Client: My target is a CH-like domain-containing protein from the obscura group. The site mixes greasy and aromatic helix surfaces with charged side chains, so a binder has to bury the former without stranding the latter.

The target is: MANYFLYPEEQESLNSWLLEWNIELDHRTRNQFRDALPVARLVDRLHTNLVDLSVYKVSTSVAGMQDNWKMFKIRVLKSLKIDLSDMDVEQLALGTSGAIEQLLFCIKYTQHERL

My starting nanobody is: EVQLVESGGGLVQPGGSLRLSCTASGMTSNYFMMGWYRQAPGNQRELAATIFRDSIRIYADSVKGRFTISRDKNTVYLQMNSLKPEDTAVYYCHLDPSVGKDAFKDYWGQGTQVTVSS

Co-folded model of the target and the binder:
């Protein structure tokens, strides 16, 4: 079973970066990130012309959220070189502690490193 | 100081497999990513794969589906399957601090040669 977490210093770095984009990730907002759409909106702001937001449909089911994550993986994360396993997609849609934080940290990393 | 020791390179025929390993030592913290870059003659060093400690992996498009990166604490592995002549390069272990602009600098191993030739 995957063990998702960030060290406190990594979490602080992530939170500071998210605030630059007016995103709060906390206990009030975490559930919204079970779906790919909020992350797709962030990446759309980071990369001109990478994301077509019209392909993502709001979902309230885990299966629908998994479909959005699979779409996001193929259409967007592939361009960022980020590979989500089927387990990662499932854990993101379930809201497993740490999963969204690790993905967002990877996205942050791709903005500042030679990838 | 940080040291990266690679092994596992060699000569292999197209379609063959190799497994690279790299062990890191001398780090002052647990805040780092590990991975592999490669450099063919006349080219710039480019990403092959990198891994966050907890499973999320980043692959270059040219190796995805054929290479698998994995990590056990301070040791990173690259399983290279279905090797092609264009995979011929020096493969460098890479360690990169995961936080702050004033954090640890990029660290590189000495490189291990991978040659795919019939």
């Amino acid at each position: 079973m995957a063990n998702y977490f960030l060290y406190p210093e990594e979490q602080e770095s992530l939170n500071s970066w998210l605030l630059e984009w007016n995103i709060e990730l906390d206990h009030r907002t975490r559930n919204q990130f079970r779906d790919a759409l909020p992350v797709a909106r962030l990446v759309d702001r980071l990369h001109t012309n990478l994301v077509d937001l019209s392909v993502y449909k709001v979902s309230t089911s885990v299966a629908g959220m998994q479909d959005n994550w699979k779409m996001f993986k193929i259409r967007v994360l592939k361009s960022l070189k980020i590979d989500l396993s089927d387990m990662d997609v499932e854990q993101l849609a379930l809201g497993t502690s740490g999963a969204i934080e690790q993905l967002l940290f990877c996205i942050k990393y791709t903005q500042h490193e030679r990838l | 100081e940080v040291q990266l020791v690679e092994s596992g390179g060699g000569l292999v025929q197209p379609g063959g497999s190799l497994r690279l390993s790299c062990t890191a030592s001398g780090m002052t913290s647990n805040y780092f990513m590990m991975g592999w870059y490669r450099q063919a003659p006349g080219n710039q060093r480019e990403l092959a794969a990198t891994i966050f400690r907890d499973s999320i992996r980043i692959y270059a498009d040219s190796v995805k589906g054929r290479f698998t990166i994995s990590r056990d604490k301070n040791t990173v592995y690259l399983q290279m399957n279905s090797l092609k002549p264009e995979d011929t390069a020096v493969y460098y272990c890479h360690l990169d601090p995961s936080v702050g602009k004033d954090a640890f600098k990029d660290y590189w191993g000495q490189g291990t040669q991978v040659t795919v030739s019939s």

Consultant: Every structure and binding verdict here is computed, not measured. Residues are numbered sequentially along each chain, rather than by an antibody scheme. Each mutant is built on the best design so far, the incumbent, and compared with it.

Client: What would you expect if S29F and N30S were applied to the binder's CDR1?

Consultant: Expect roughly unchanged binding, so the starting design remains the incumbent. Position 29 has no stable contact as either residue. N30 rests against target Y7 and serine lets go of it, which suggests that contact is dispensable.

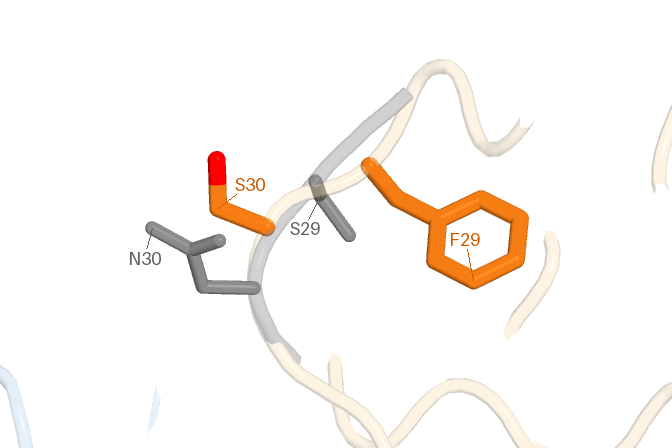
S29F and N30S, with old side chains gray and new ones orange; target residues, blue in close-ups, are too distant to appear here. Here and below, any dashes link polar atoms that lie close in one sampled model; the text counts only contacts that most of the models share.

Client: So if I introduce Y31R and I58V, does binding go down?

Consultant: Yes, predicted binding drops sharply. In CDR1, Y31 lies against target Y7 and hydrogen-bonds to target E9, while I58 in CDR2 meets target K81 and I82. The mutant has no reliable pose. Shorter valine may loosen the packing, but I can't separate the two mutations.

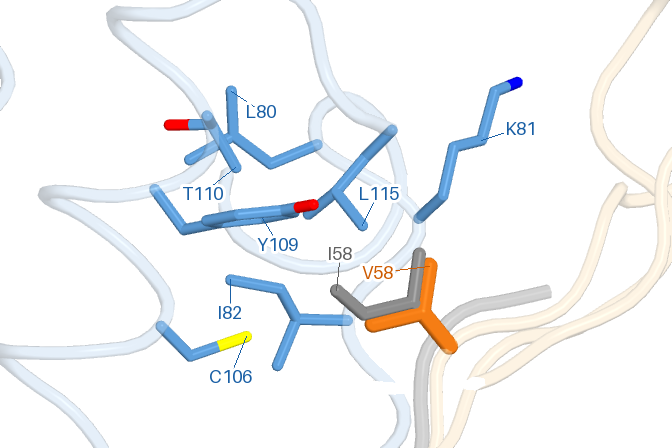
I58V near target K81, I82, C106 and Y109.

Client: Are R53Y and D54Y in CDR2 likely to make the binder stickier?

Consultant: No, it's predicted to be less sticky. R53 leans on target Y7 and forms a salt bridge with target E10, whereas D54 only grazes target N3. Tyrosine cannot supply that positive charge, a plausible cost, though the mutant's placement is uncertain.

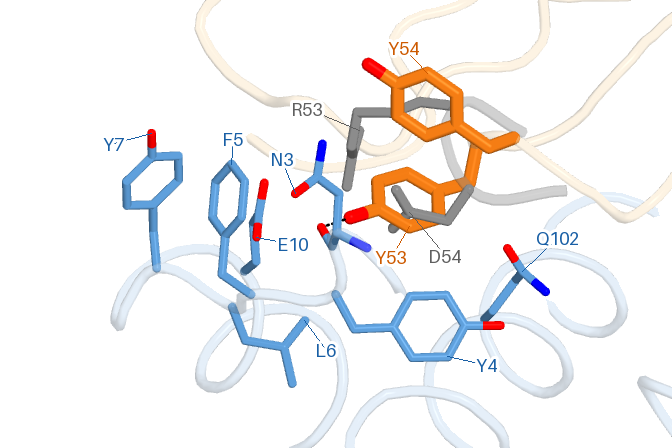
R53Y and D54Y with target N3, Y7 and E10.

Client: What happens to binding if we go with S55W and I56Q?

Consultant: It gets much weaker in the prediction. In CDR2, S55 hardly reaches the target, but I56 nestles among target L84, Q102, L103 and C106. No dependable pose emerges. Polar glutamine probably suits that largely hydrophobic patch poorly, and tryptophan may crowd its rim.

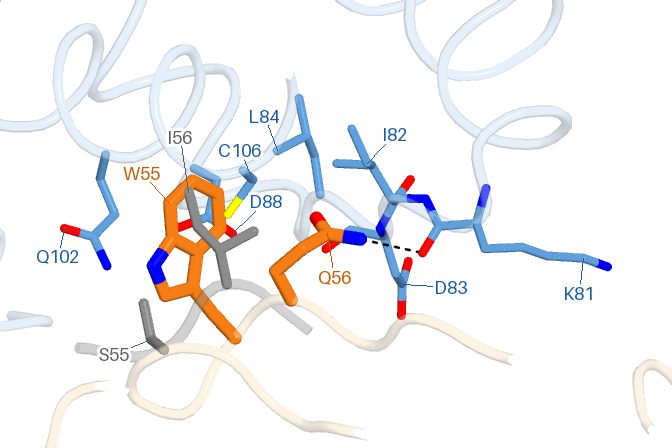
S55W and I56Q near target L84, D88, Q102 and C106.

Client: What would you expect from M33L and I56V?

Consultant: Expect much weaker binding. M33 in CDR1 normally touches target Y109. Both replacements remain hydrophobic, yet the mutant cannot be placed confidently. Shape may matter at either position: leucine branches where methionine is flexible, and valine offers the patch around target L84 one carbon less.

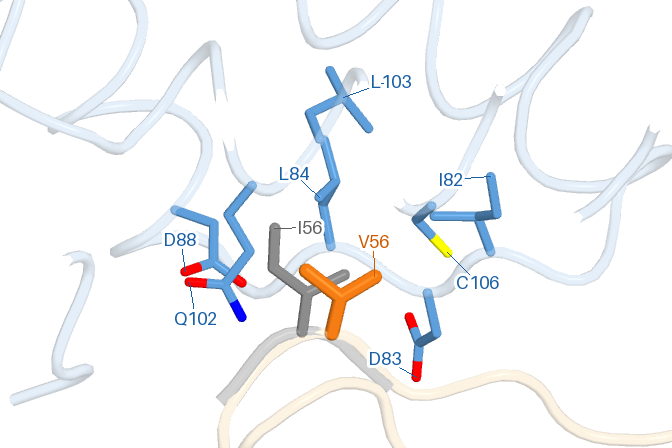
I56V among target L84, Q102, L103 and C106.

Client: If I introduce Y31L and R57Y, does binding go down?

Consultant: Yes, modelled binding falls steeply. Leucine cannot make Y31's hydrogen bond to target E9. R57 in CDR2 bonds backbone to backbone with target D83, which tyrosine could in principle do too. Without a trustworthy pose, the cause stays unclear.

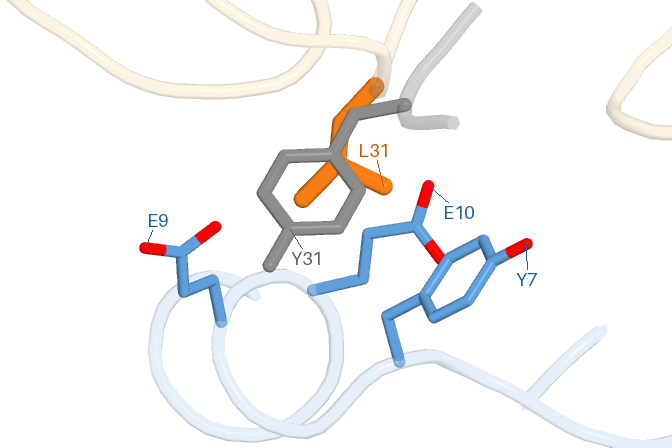
Y31L beside target Y7, E9 and E10.

Client: Are F52V and H94E likely to make it stickier?

Consultant: No, the prediction is far less sticky. F52 in CDR2 lays its ring against target F105 and C106, while H94 in CDR3 just brushes target Y109. The new contacts are uncertain, but valine would cover less of that helix, and glutamate adds a charge that may be awkward to bury.

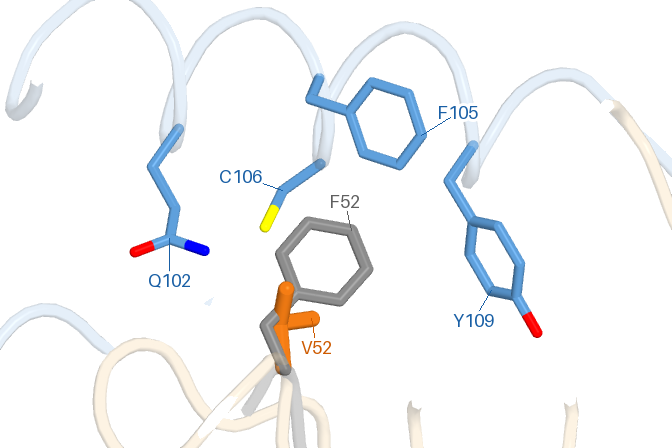
F52V facing target Q102, F105, C106 and Y109.

Client: What happens if we go with D96S and F104Y in CDR3?

Consultant: Predicted binding improves, and this mutant becomes the incumbent. D96 hydrogen-bonds to target Y109 but sits near target E113, another acid. Serine gives up the bond and removes the like charge. F104 has no lasting contact, whereas Y104 hydrogen-bonds to target K108 and settles against target Y109 and H112. Either the relieved repulsion or the new contacts could be responsible.

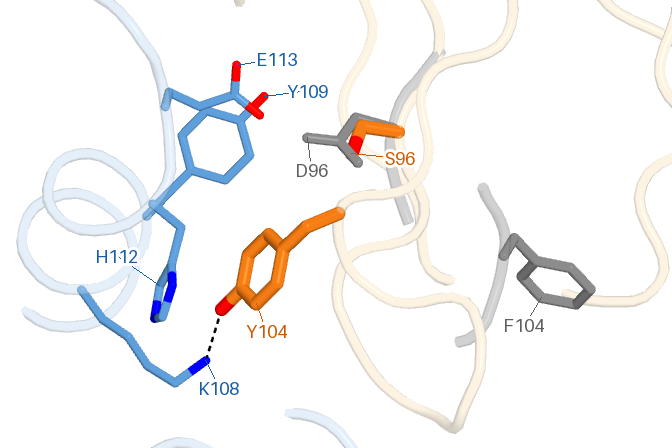
D96S and F104Y with target K108, Y109, H112 and E113.

Client: What would you expect if R57E and D106E were added?

Consultant: Expect much weaker binding. R57's backbone pairs with target D83, so glutamate there would put one acid near another. In CDR3, D106 already neighbours target E113, and lengthening it keeps that charge. Repulsion is a reasonable guess, with no credible pose to confirm it.

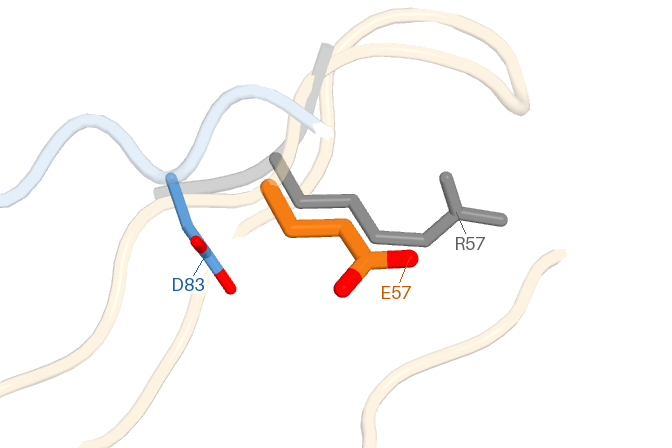
R57E next to target D83.

Client: So if I introduce F52S and S98L, does binding go down?

Consultant: Yes, it's predicted to drop a long way. The incumbent's F52 spans target L6, Q102, F105 and C106, which serine could scarcely cover. S98 in CDR3 touches target F105 and hydrogen-bonds to target E10 through a polar group that leucine lacks. Either could matter, as the mutant's position is unresolved.

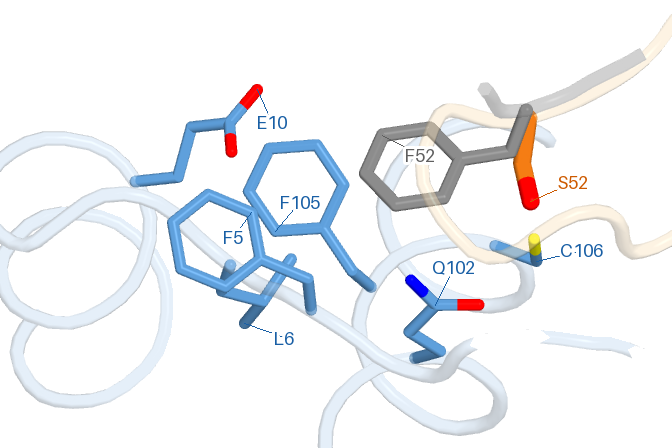
F52S, overlaid on the incumbent's pose, with target L6, Q102, F105 and C106.

Client: Are I58P and D106S likely to make the binder stickier?

Consultant: No, expect it to be far less sticky. I58 contacts target K81 and I82, and its two neighbours pair their backbones with target D83 and K81. Proline could distort that stretch, outweighing any benefit of removing the acid near target E113. The mutant yields no convincing pose.

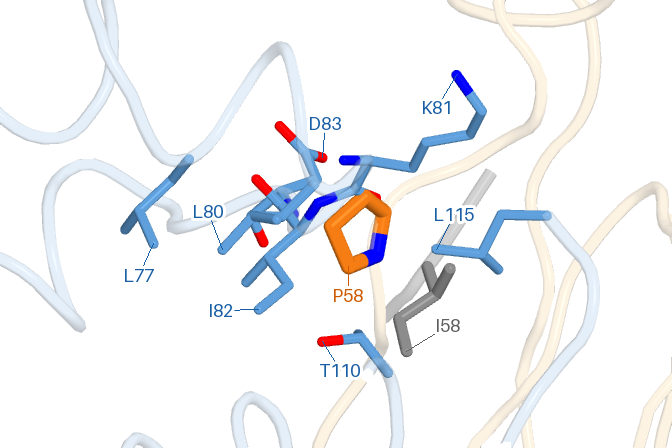
I58P, overlaid on the incumbent's pose, with target K81, I82 and D83.

Client: What happens with Y59G and S98G?

Consultant: Computed binding gets much weaker. Y59 in CDR2 bonds to the backbone of target K81 and rests on target D83. Glycine removes that ring, along with the S98 hydroxyl near target E10, and may slacken both loops. The resulting arrangement is too uncertain to assign blame.

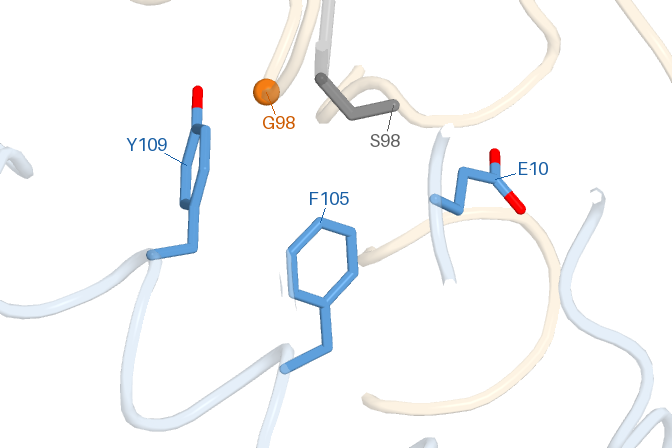
S98G near target E10, F105 and Y109.

Client: What would you expect from S98L with Y104F?

Consultant: Expect much weaker binding. L98 still touches target F105, and F104 lies against target K108, Y109 and H112, but the hydrogen bonds to target E10 and K108 disappear. Since packing survives, the missing hydroxyls or leucine's bulk are the likely causes.

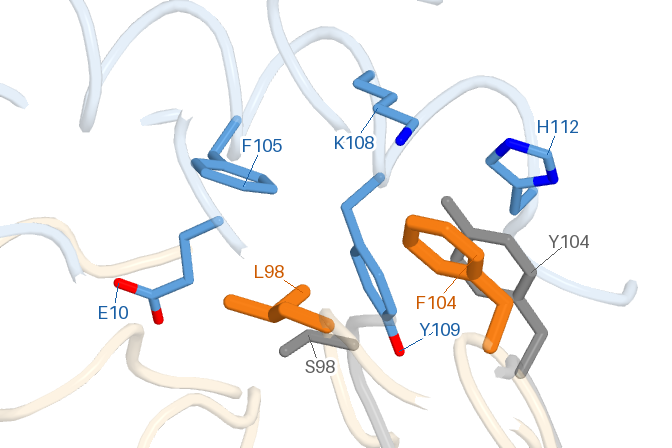
S98L and Y104F with target E10, F105, K108, Y109 and H112.

Client: If I introduce Y31G and D54G, does binding go down?

Consultant: No, predicted binding goes up, and both mutations carry forward. Y31 covers target Y7, E9 and E10, while G31 makes only glancing contact. Position 54 stays marginal. Elsewhere, binder I56 gains a backbone hydrogen bond to target Q102, binder S96 and Y104 bond to target R114, and binder D106 leaves the vicinity of target E113. Perhaps the glycines let the loops settle better. Evidently the tyrosine isn't essential, so its loss alone may not explain the earlier Y31 mutants.

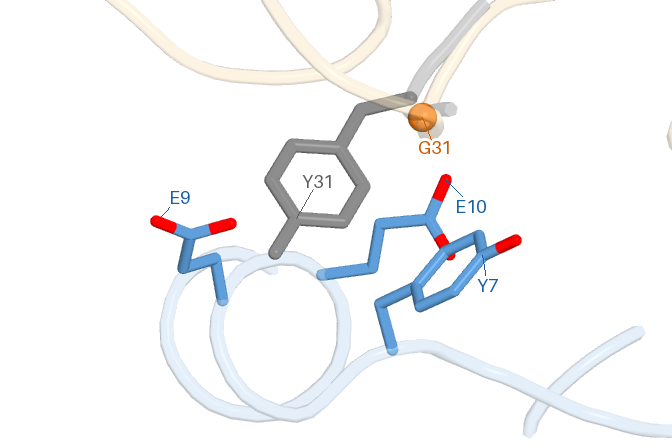
Y31G beside target Y7, E9 and E10.

Client: Are R53S and S55G likely to make it stickier?

Consultant: No, it's modelled as less sticky. R53 holds target E10 by a salt bridge, bonds to the backbone of target F5 and leans on target Y7. Serine manages only a hydrogen bond to that glutamate. S55 now bonds to the backbone of target N3 and touches target Y4, and glycine loses both. Binder F52 and I56 also shed some contacts, suggesting that CDR2 sits less snugly.

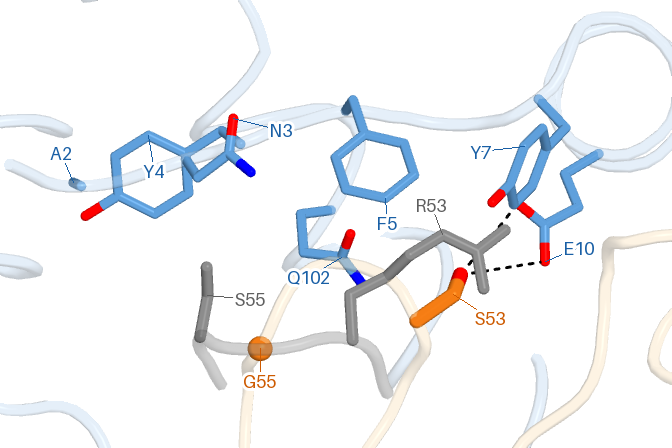
R53S and S55G with target N3, Y4, F5, Y7 and E10.

Client: What happens if we go with S98N and Y104L?

Consultant: Predicted binding gets weaker. N98 barely reaches target E10, to which serine bonds, and L104 loses tyrosine's hold on target K108, Y109, H112 and R114. The binder shifts, gaining some contacts but pulling its F52 off target L6 and F105. CDR3 may therefore help set the whole orientation.

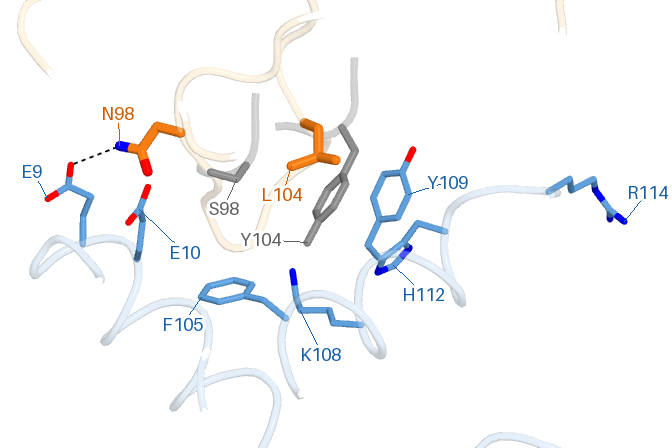
S98N and Y104L near target E10, F105, K108, Y109 and H112.

Client: What would you expect if M33F and S96A were applied?

Consultant: Expect much stronger binding, making this the incumbent. M33 reaches only target Y109, while F33 also meets target F105 and C106. A96 gives up serine's bond to target R114, but binder framework residues step in: Y37 bonds to target Y109 and R114, and Q44 to target R114. Binder S98 and Y104 lose their hydrogen bonds too. Broader aromatic packing may outweigh those losses, though neither mutation is seen alone.

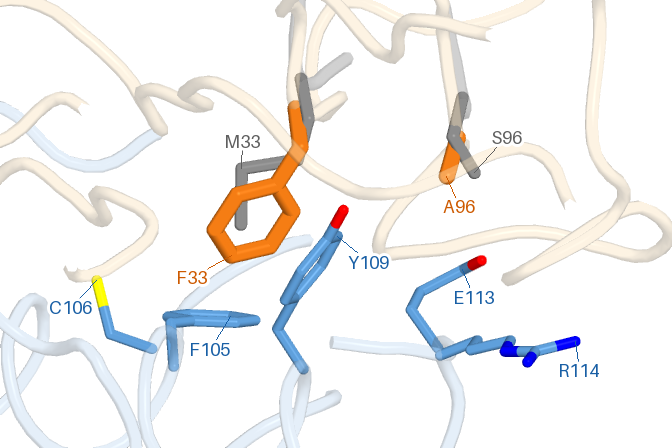
M33F and S96A with target F105, C106, Y109, E113 and R114.

Client: So if I introduce R57T and S98L, does binding go down?

Consultant: Yes, it drops in the prediction. T57 preserves the backbone bond to target D83. L98 keeps contact with target F105 and adds a backbone bond to target S13, and the incumbent's S98 has no bond to target E10 to lose. The contacts don't explain this result.

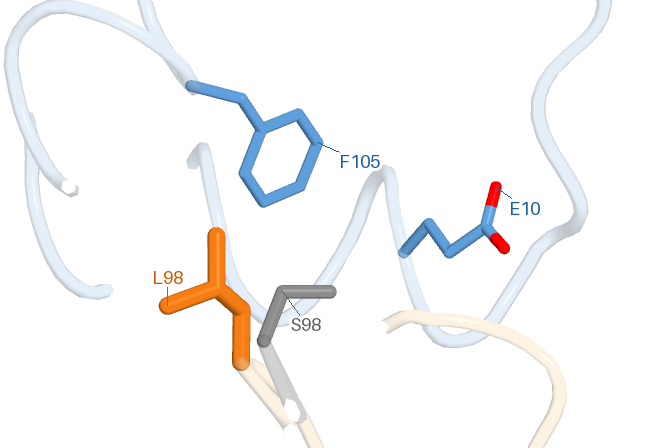
S98L beside target E10 and F105.

Client: Which design comes out best overall?

Consultant: The one carrying Y31G, M33F, D54G, D96A (by way of serine) and F104Y. It has a confidently modelled interface and is predicted to bind far better than the start.

Its sequence is: EVQLVESGGGLVQPGGSLRLSCTASGMTSNGFFMGWYRQAPGNQRELAATIFRGSIRIYADSVKGRFTISRDKNTVYLQMNSLKPEDTAVYYCHLAPSVGKDAYKDYWGQGTQVTVSS

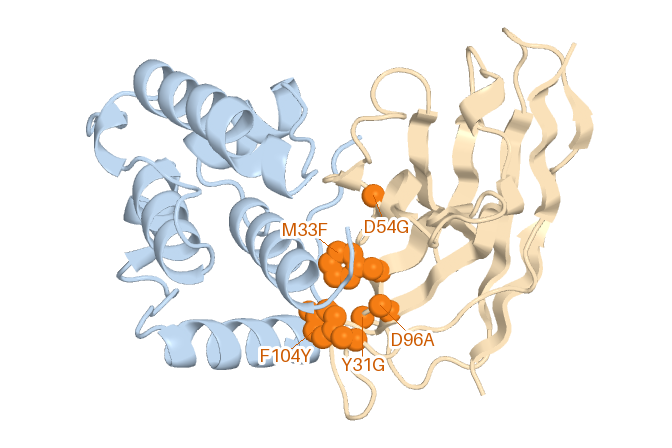
The whole final complex, with the target pale blue, the binder pale orange and side chains that differ from the start as orange spheres.

Client: What does this target want from a binder?

Consultant: The predictions favor a hydrophobic centre, with aromatic binder residues F33 and F52 against the helix bearing target F105, and isoleucines at 56 and 58 between that helix and the target's K81 to L84 loop. Around it, they favor intact backbone pairing at binder 57 and 59, a positive R53 facing target E10, and Y104 against target K108, Y109 and H112. Small, uncharged residues appear to suit binder 31, 54 and 96, and every mutant replacing S98 fares worse.

They argue against shrinking the central side chains or making them polar, putting proline in the paired backbone, and placing acids near target D83 or E113. Because the mutations all come in pairs, each single-position preference remains an inference.